Student: A phenylalanine juts from a helix of the target, Endonuclease III from Xanthobacteraceae, and a 73-residue minibinder is modelled against it.

The target sequence is: MVTKRAQEICAVLVRLAAPDLSPKQLFDAVRQEFPDATRKEIVRAAFLAVITTADADCNKARKLQSFALAERPVAGTEI

The starting binder is: SSIVDILSDIFDDILDAFQADPDLLAMLMSGSPKDRKRIKRAISIIVSDYSPALRSEESIEELIDLLIARISQ

Modelled complex:
Amino acid sequence: MVTKRAQEICAVLVRLAAPDLSPKQLFDAVRQEFPDATRKEIVRAAFLAVITTADADCNKARKLQSFALAERPVAGTEI
Amino acid sequence: SSIVDILSDIFDDILDAFQADPDLLAMLMSGSPKDRKRIKRAISIIVSDYSPALRSEESIEELIDLLIARISQ
């Protein structure tokens, strides 16, 4: 189910996001746990992670926002 | 591209995120002052990297209202 999958990827993003990880490193780490996740699914989960962390951990939320923008697909051509 | 075009792109990604989590969607739609304040904080972070004009309370409120309107269609 789309909701459950997005929440699972979100949980991994929240766990792994750190100041010393680049967007590529974070993306690759997520792909290790979800090898068939599309870029669109990962970016959607990243925006979900921003929303869920904004209140409790602003710095992590800002990191996740930077990740989401860096990895966002262009014109819907992403697989 | 214009600021409107940029907002259009991220708007769909934000909408998809809210629809992926029933509790967050309910918070967006609740209308309570507490829930609205939490939503404003999240949106503020999301738009913070775009421009100073998009960080204003008025712009954030407009974006939230547009999200609610889209879902209500």

What surrounds that ring?

Tutor: That is the target's Phe47, which forms a hydrophobic patch with Leu48, Val50 and Ile51, flanked by the charged Arg44, Asp55 and Arg72. All structures and binding outcomes here are computed, not measured.

Student: Is Ile14 to Val, in the binder's first helix, a predicted improvement or a regression?

Tutor: An improvement. Isoleucine only grazes the target's Phe47, whereas valine packs against it. Both are branched and hydrophobic, so being one carbon smaller may let valine settle better against the ring. This mutant becomes the best design so far.

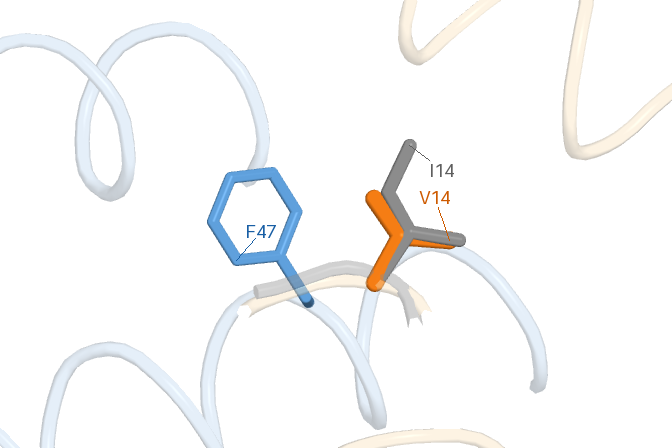
Ile14 to Val beside the target's Phe47, with the old side chain gray, the new one orange and target residues blue. In every panel, a dashed line is a polar contact in that particular model; only those that persist from model to model count as bonds in the text.

Student: What is the expected outcome of Gln19 to Ser?

Tutor: Probably unchanged binding. Either residue at this first-helix position just brushes the target's Thr3, so shortening the polar side chain seems to matter little. Gln19 stays.

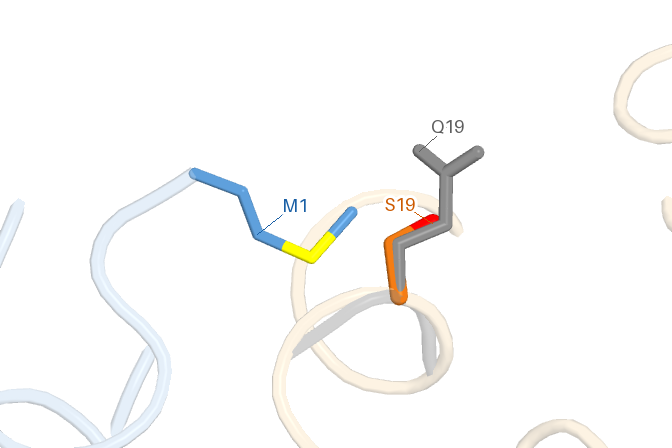
Gln19 to Ser, with the target's Met1.

Student: Is the binder predicted to bind better with Phe18 to Met?

Tutor: No, far worse. Methionine still lies against the target's Ile51, as phenylalanine does, but Val14, a turn away on the binder's first helix, loses its contact with the target's Phe47. The rigid ring may support the surrounding packing in a way a flexible chain cannot. Phe18 is retained.

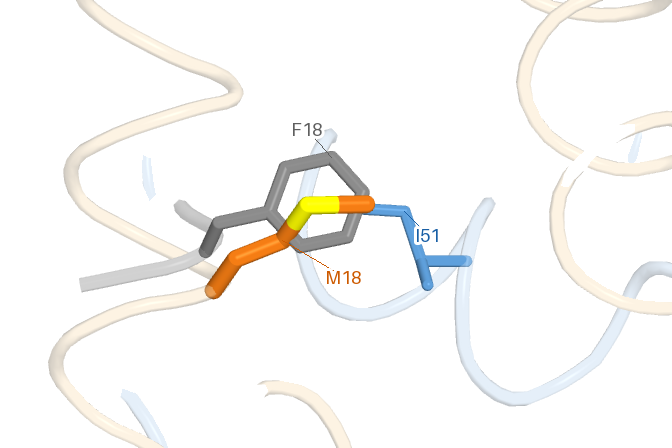
Phe18 to Met, with the target's Ile51.

Student: Is the Leu24 to Glu mutant a better binder than the best design so far?

Tutor: Yes, it is predicted to be better. From the second helix, both side chains rest on the target's Ile51 and Thr52, while the binder's Ile46 loses its contact with Ile51 in the mutant. These contacts do not explain the gain. Possibly glutamate packs through its methylene groups and leaves its charge in water. Glu24 is carried forward with Val14.

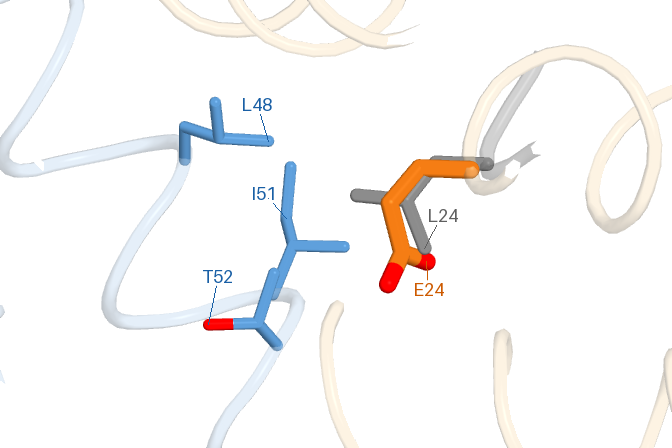
Leu24 to Glu, with the target's Leu48, Ile51 and Thr52.

Student: Does Ile10 to Leu improve predicted binding or set it back?

Tutor: It sets it back. This first-helix isoleucine touches the target's Phe47 and Arg72, and leucine keeps only Phe47. The binder also loses the salt bridge from Asp9 to Arg72 and the packing of Val14 on Phe47. Its Ile45 and Ile46 gain contacts with the target's Gln65 and Phe47 respectively, apparently too little to compensate. Moving a side chain's branch point may shift the whole interface, and Ile10 stays.

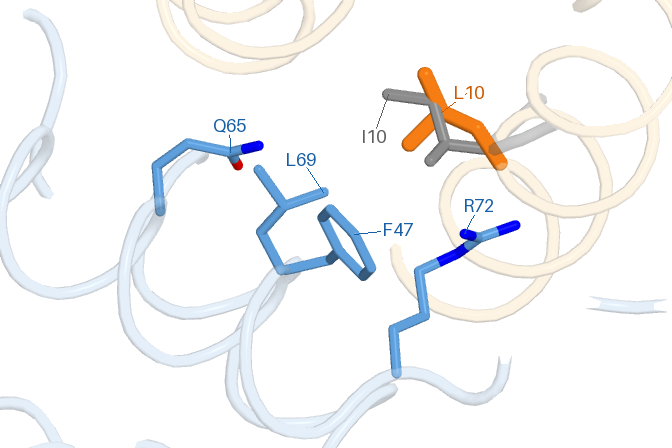
Ile10 to Leu, with the target's Phe47, Gln65, Leu69 and Arg72.

Student: What should I expect from Ser56 to Thr?

Tutor: Binding is predicted to stay about the same. This binder loop position makes no lasting contact with the target as either residue, so the extra methyl group presumably has nothing to grip. The replacement is not kept.

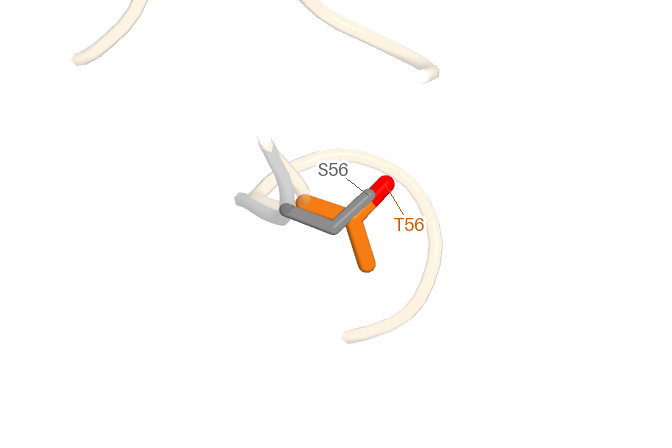
Ser56 to Thr, with no target residue near enough to be drawn.

Student: Does Phe18 to Asp make the binder bind better?

Tutor: No, the prediction is far worse. Phenylalanine covers the target's Ile51, but with aspartate the binder cannot be placed reliably. A short, charged group is a poor partner for a hydrophobic surface. Together with the methionine result, this suggests that the ring's size and shape matter, so Phe18 remains.

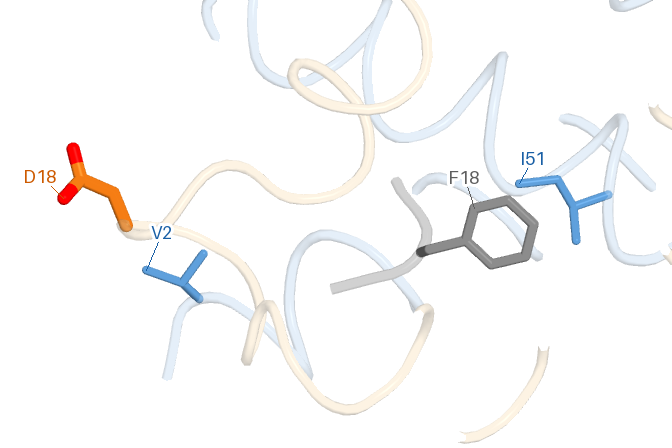
Phe18 to Asp laid onto the earlier design's pose, with the target's Val2 and Ile51.

Student: Would the Asp9 to Gln version outdo the best design so far?

Tutor: No, it is predicted to be a far poorer binder. Asp9, in the first helix, holds the target's Arg72 through a salt bridge and a hydrogen bond involving the backbone. The mutant has no dependable binding arrangement. Glutamine can form hydrogen bonds but is longer and neutral, so the missing charge is a likely cause. Asp9 stays.

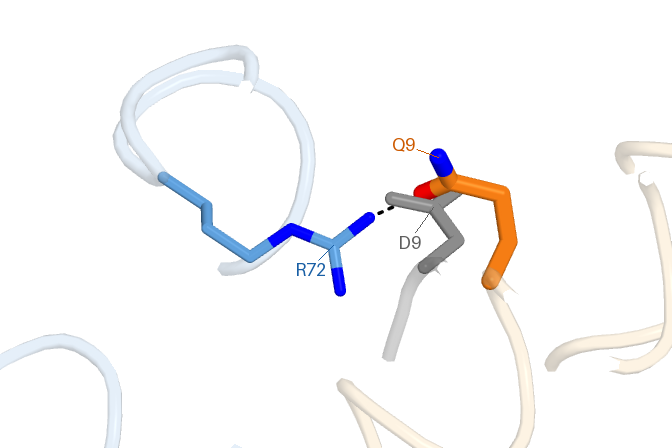
Asp9 to Gln, with the target's Arg72.

Student: Is Ile45 to Trp an improvement or a regression?

Tutor: A large predicted regression. From the third helix, Ile45 nestles among the target's Val50, Ala54, Cys58, Ala61 and Arg62. With tryptophan, the binder's position becomes uncertain. The double ring is probably too bulky for a hollow that isoleucine already fills, and the replacement is dropped.

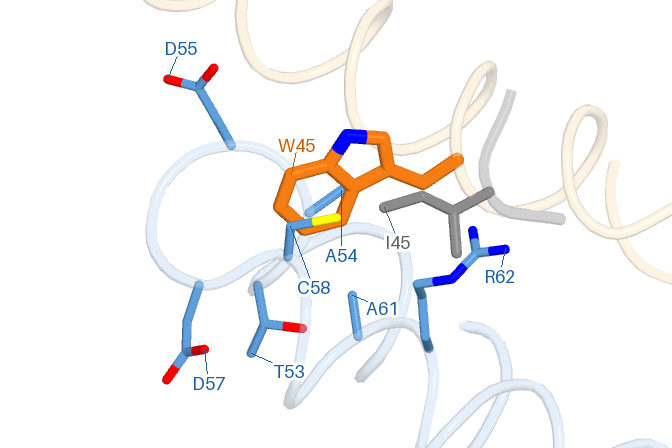
Ile45 to Trp laid onto the earlier design's pose, with target residues including Ala54, Cys58, Ala61 and Arg62.

Student: What is the expected effect of Ile46 to Tyr?

Tutor: Probably much weaker binding. Ile46, also in the third helix, sits against the target's Val50 and Gln65, with a backbone hydrogen bond to Gln65. No convincing complex emerges for tyrosine, whose larger ring and hydroxyl may prevent that close approach. Ile46 is kept.

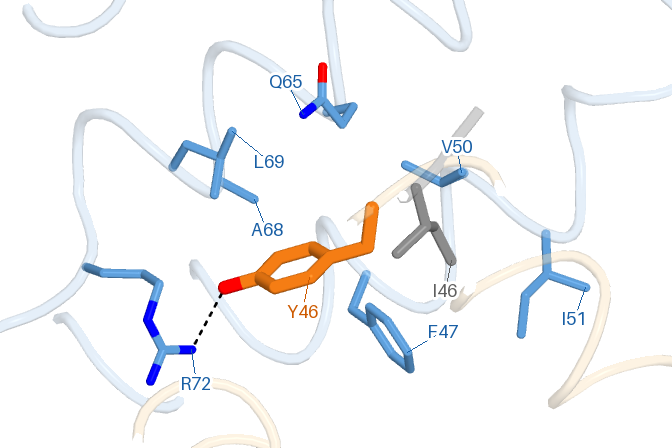
Ile46 to Tyr, with target residues including Phe47, Val50, Gln65 and Leu69.

Student: Does the binder do better with Asp49 to Gly?

Tutor: No, its predicted binding is worse. This loop aspartate leans on the target's Leu69, whereas glycine only skims Leu69 and Gln65. The binder's Ile46 trades its packing on Gln65 for the target's Phe47, while its Ile10 loses the target's Arg72 and its Val14 loses Phe47. Removing the side chain may loosen the loop and alter how the helices sit. Asp49 stays.

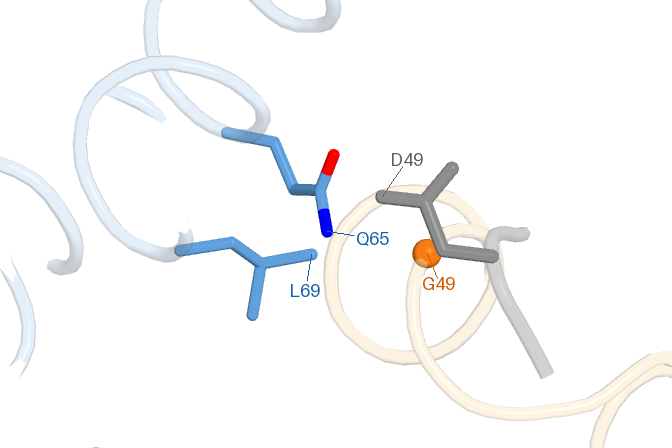
Asp49 to Gly, with the target's Gln65 and Leu69.

Student: Is the Ala17 to Glu mutant a better binder than the best design so far?

Tutor: No, it is computed to be far poorer. Ala17, in the first helix, tucks against the target's Phe47 and Leu48, and the mutant finds no reliable fit. Glutamate would likely force both bulk and charge into a tight hydrophobic spot. Alanine remains.

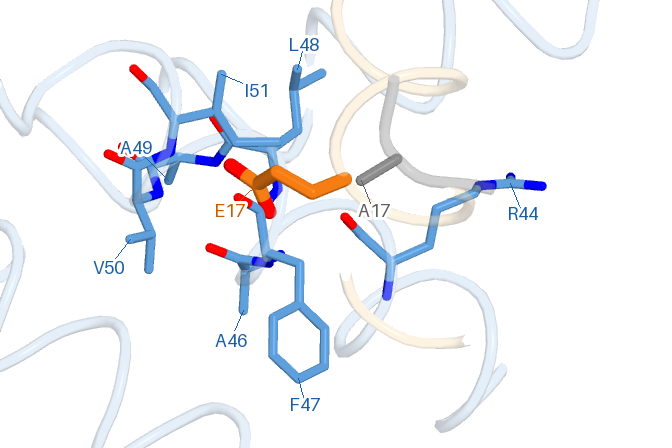
Ala17 to Glu laid onto the earlier design's pose, with target residues including Arg44, Phe47, Leu48 and Ile51.

Student: For binding, is Asp21 to Asn a step forward or back?

Tutor: A large step back in the prediction. Both residues touch the target's Leu48 from the loop after the first helix, but the binder's neighbouring Pro22 loses the target's Thr3. That small change hardly explains so large a drop. Since the side chains are similar in shape, charge or hydrogen bonding in the loop may matter. Asp21 is retained.

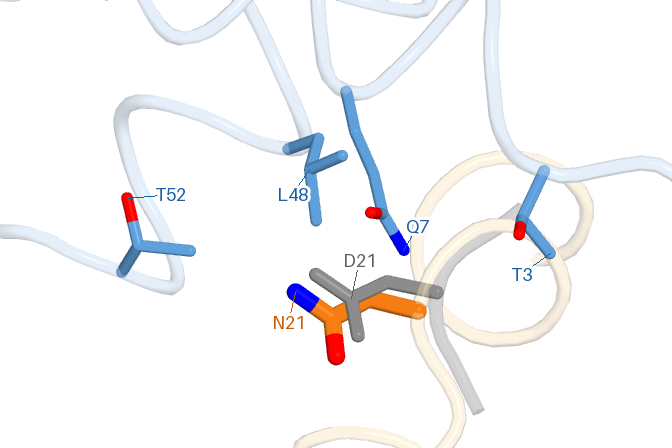
Asp21 to Asn, with the target's Thr3, Gln7, Leu48 and Thr52.

Student: What outcome is expected for Pro22 to Met?

Tutor: Probably greatly diminished binding. Proline starts the second helix and meets the target's Thr3, while the methionine mutant has no trustworthy placement. Proline restricts the backbone, which may hold this turn in a useful shape. Pro22 stays.

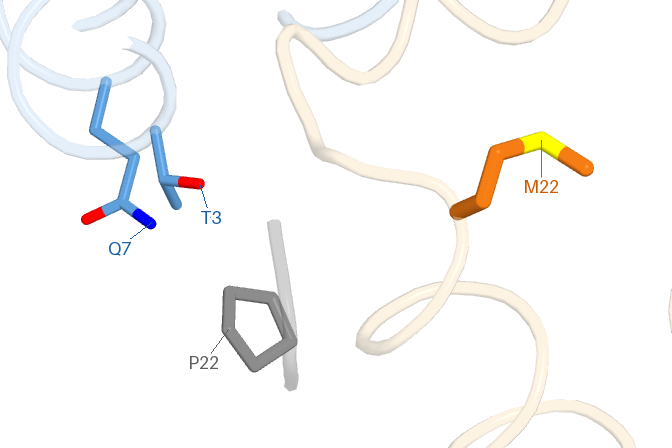
Pro22 to Met laid onto the earlier design's pose, with the target's Thr3 and Gln7.

Student: Is the target bound better with Arg41 to Phe?

Tutor: No, modelled binding is far worse. From the third helix, Arg41 lies along the target's Ala54 and Asp55 and forms a salt bridge with Asp55. With phenylalanine, the complex is poorly defined, plausibly because a neutral ring leaves that carboxylate without this partner. Arg41 is kept.

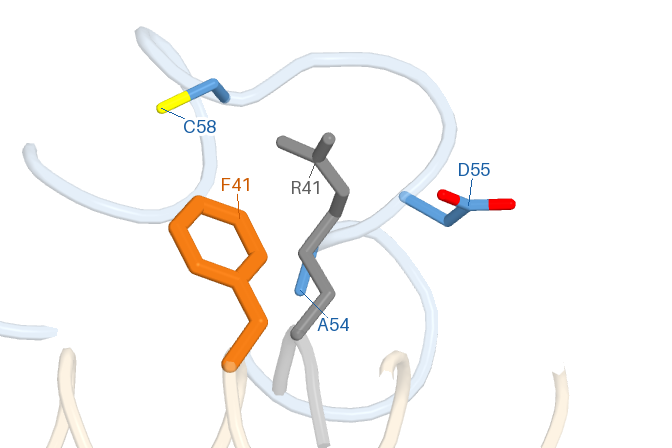
Arg41 to Phe, with the target's Ala54, Asp55 and Cys58.

Student: Does the Asp16 to Ala version beat the best design so far?

Tutor: Yes, it is predicted to be the better binder. Both residues touch the target's Arg44 from the first helix, but aspartate forms no salt bridge there, so none is sacrificed. The binder's Asp9 now packs against the target's Arg72 in place of Ile10, and its Pro22 leaves the target's Thr3. These shifts do not clearly explain the gain, though alanine's strong preference for helices may help. Ala16 is carried forward.

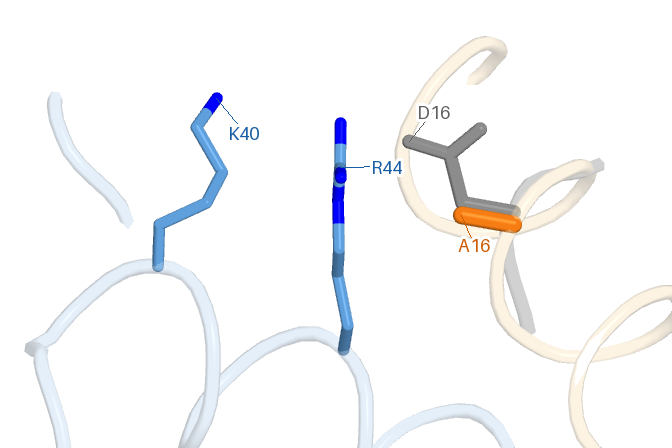
Asp16 to Ala, with the target's Lys40 and Arg44.

Student: Which design is best overall?

Tutor: The one combining Ile14 to Val, Leu24 to Glu and Asp16 to Ala. It is predicted to bind far better than the starting design, and its interface is modelled with confidence.

Its sequence is: SSIVDILSDIFDDVLAAFQADPDELAMLMSGSPKDRKRIKRAISIIVSDYSPALRSEESIEELIDLLIARISQ

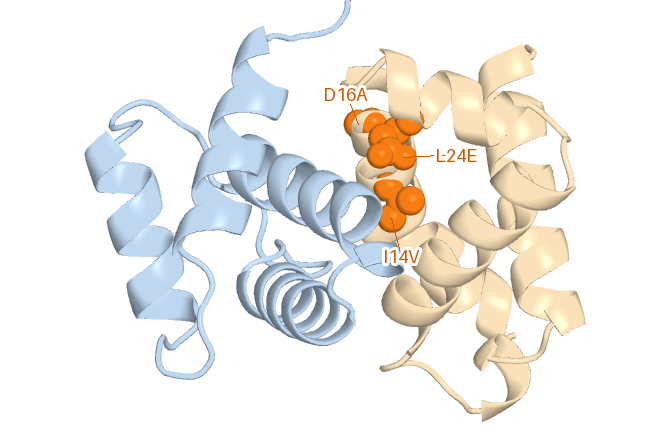
The whole final complex, with the target pale blue, the binder pale orange and the side chains that differ from the start as orange spheres.

Student: So what does this target want from a binder?

Tutor: The predictions favor a closely fitted hydrophobic centre. The binder's Ile10, Val14 and small Ala17 gather around the target's Phe47, and its aromatic Phe18 covers the target's Ile51. Its branched Ile45 and Ile46 fit the target surface around Val50, Ala54 and Gln65.

Around that centre, they favor paired charges: binder Asp9 with target Arg72, and binder Arg41 with target Asp55. The binder's Asp13 also bridges to the target's Lys40 and Arg44, though no mutant tests it. At the binder's rim, they favor keeping Asp21, Pro22 and Asp49, with alanine at position 16 and glutamate at 24.

They argue against large rings at binder positions 45 and 46, acidic side chains at 17 and 18, and the neutral replacements tried at 9, 21 and 41. Even leucine at 10 or methionine at 18 lowers predicted binding, so the centre seems to need the proper shape as well as hydrophobicity.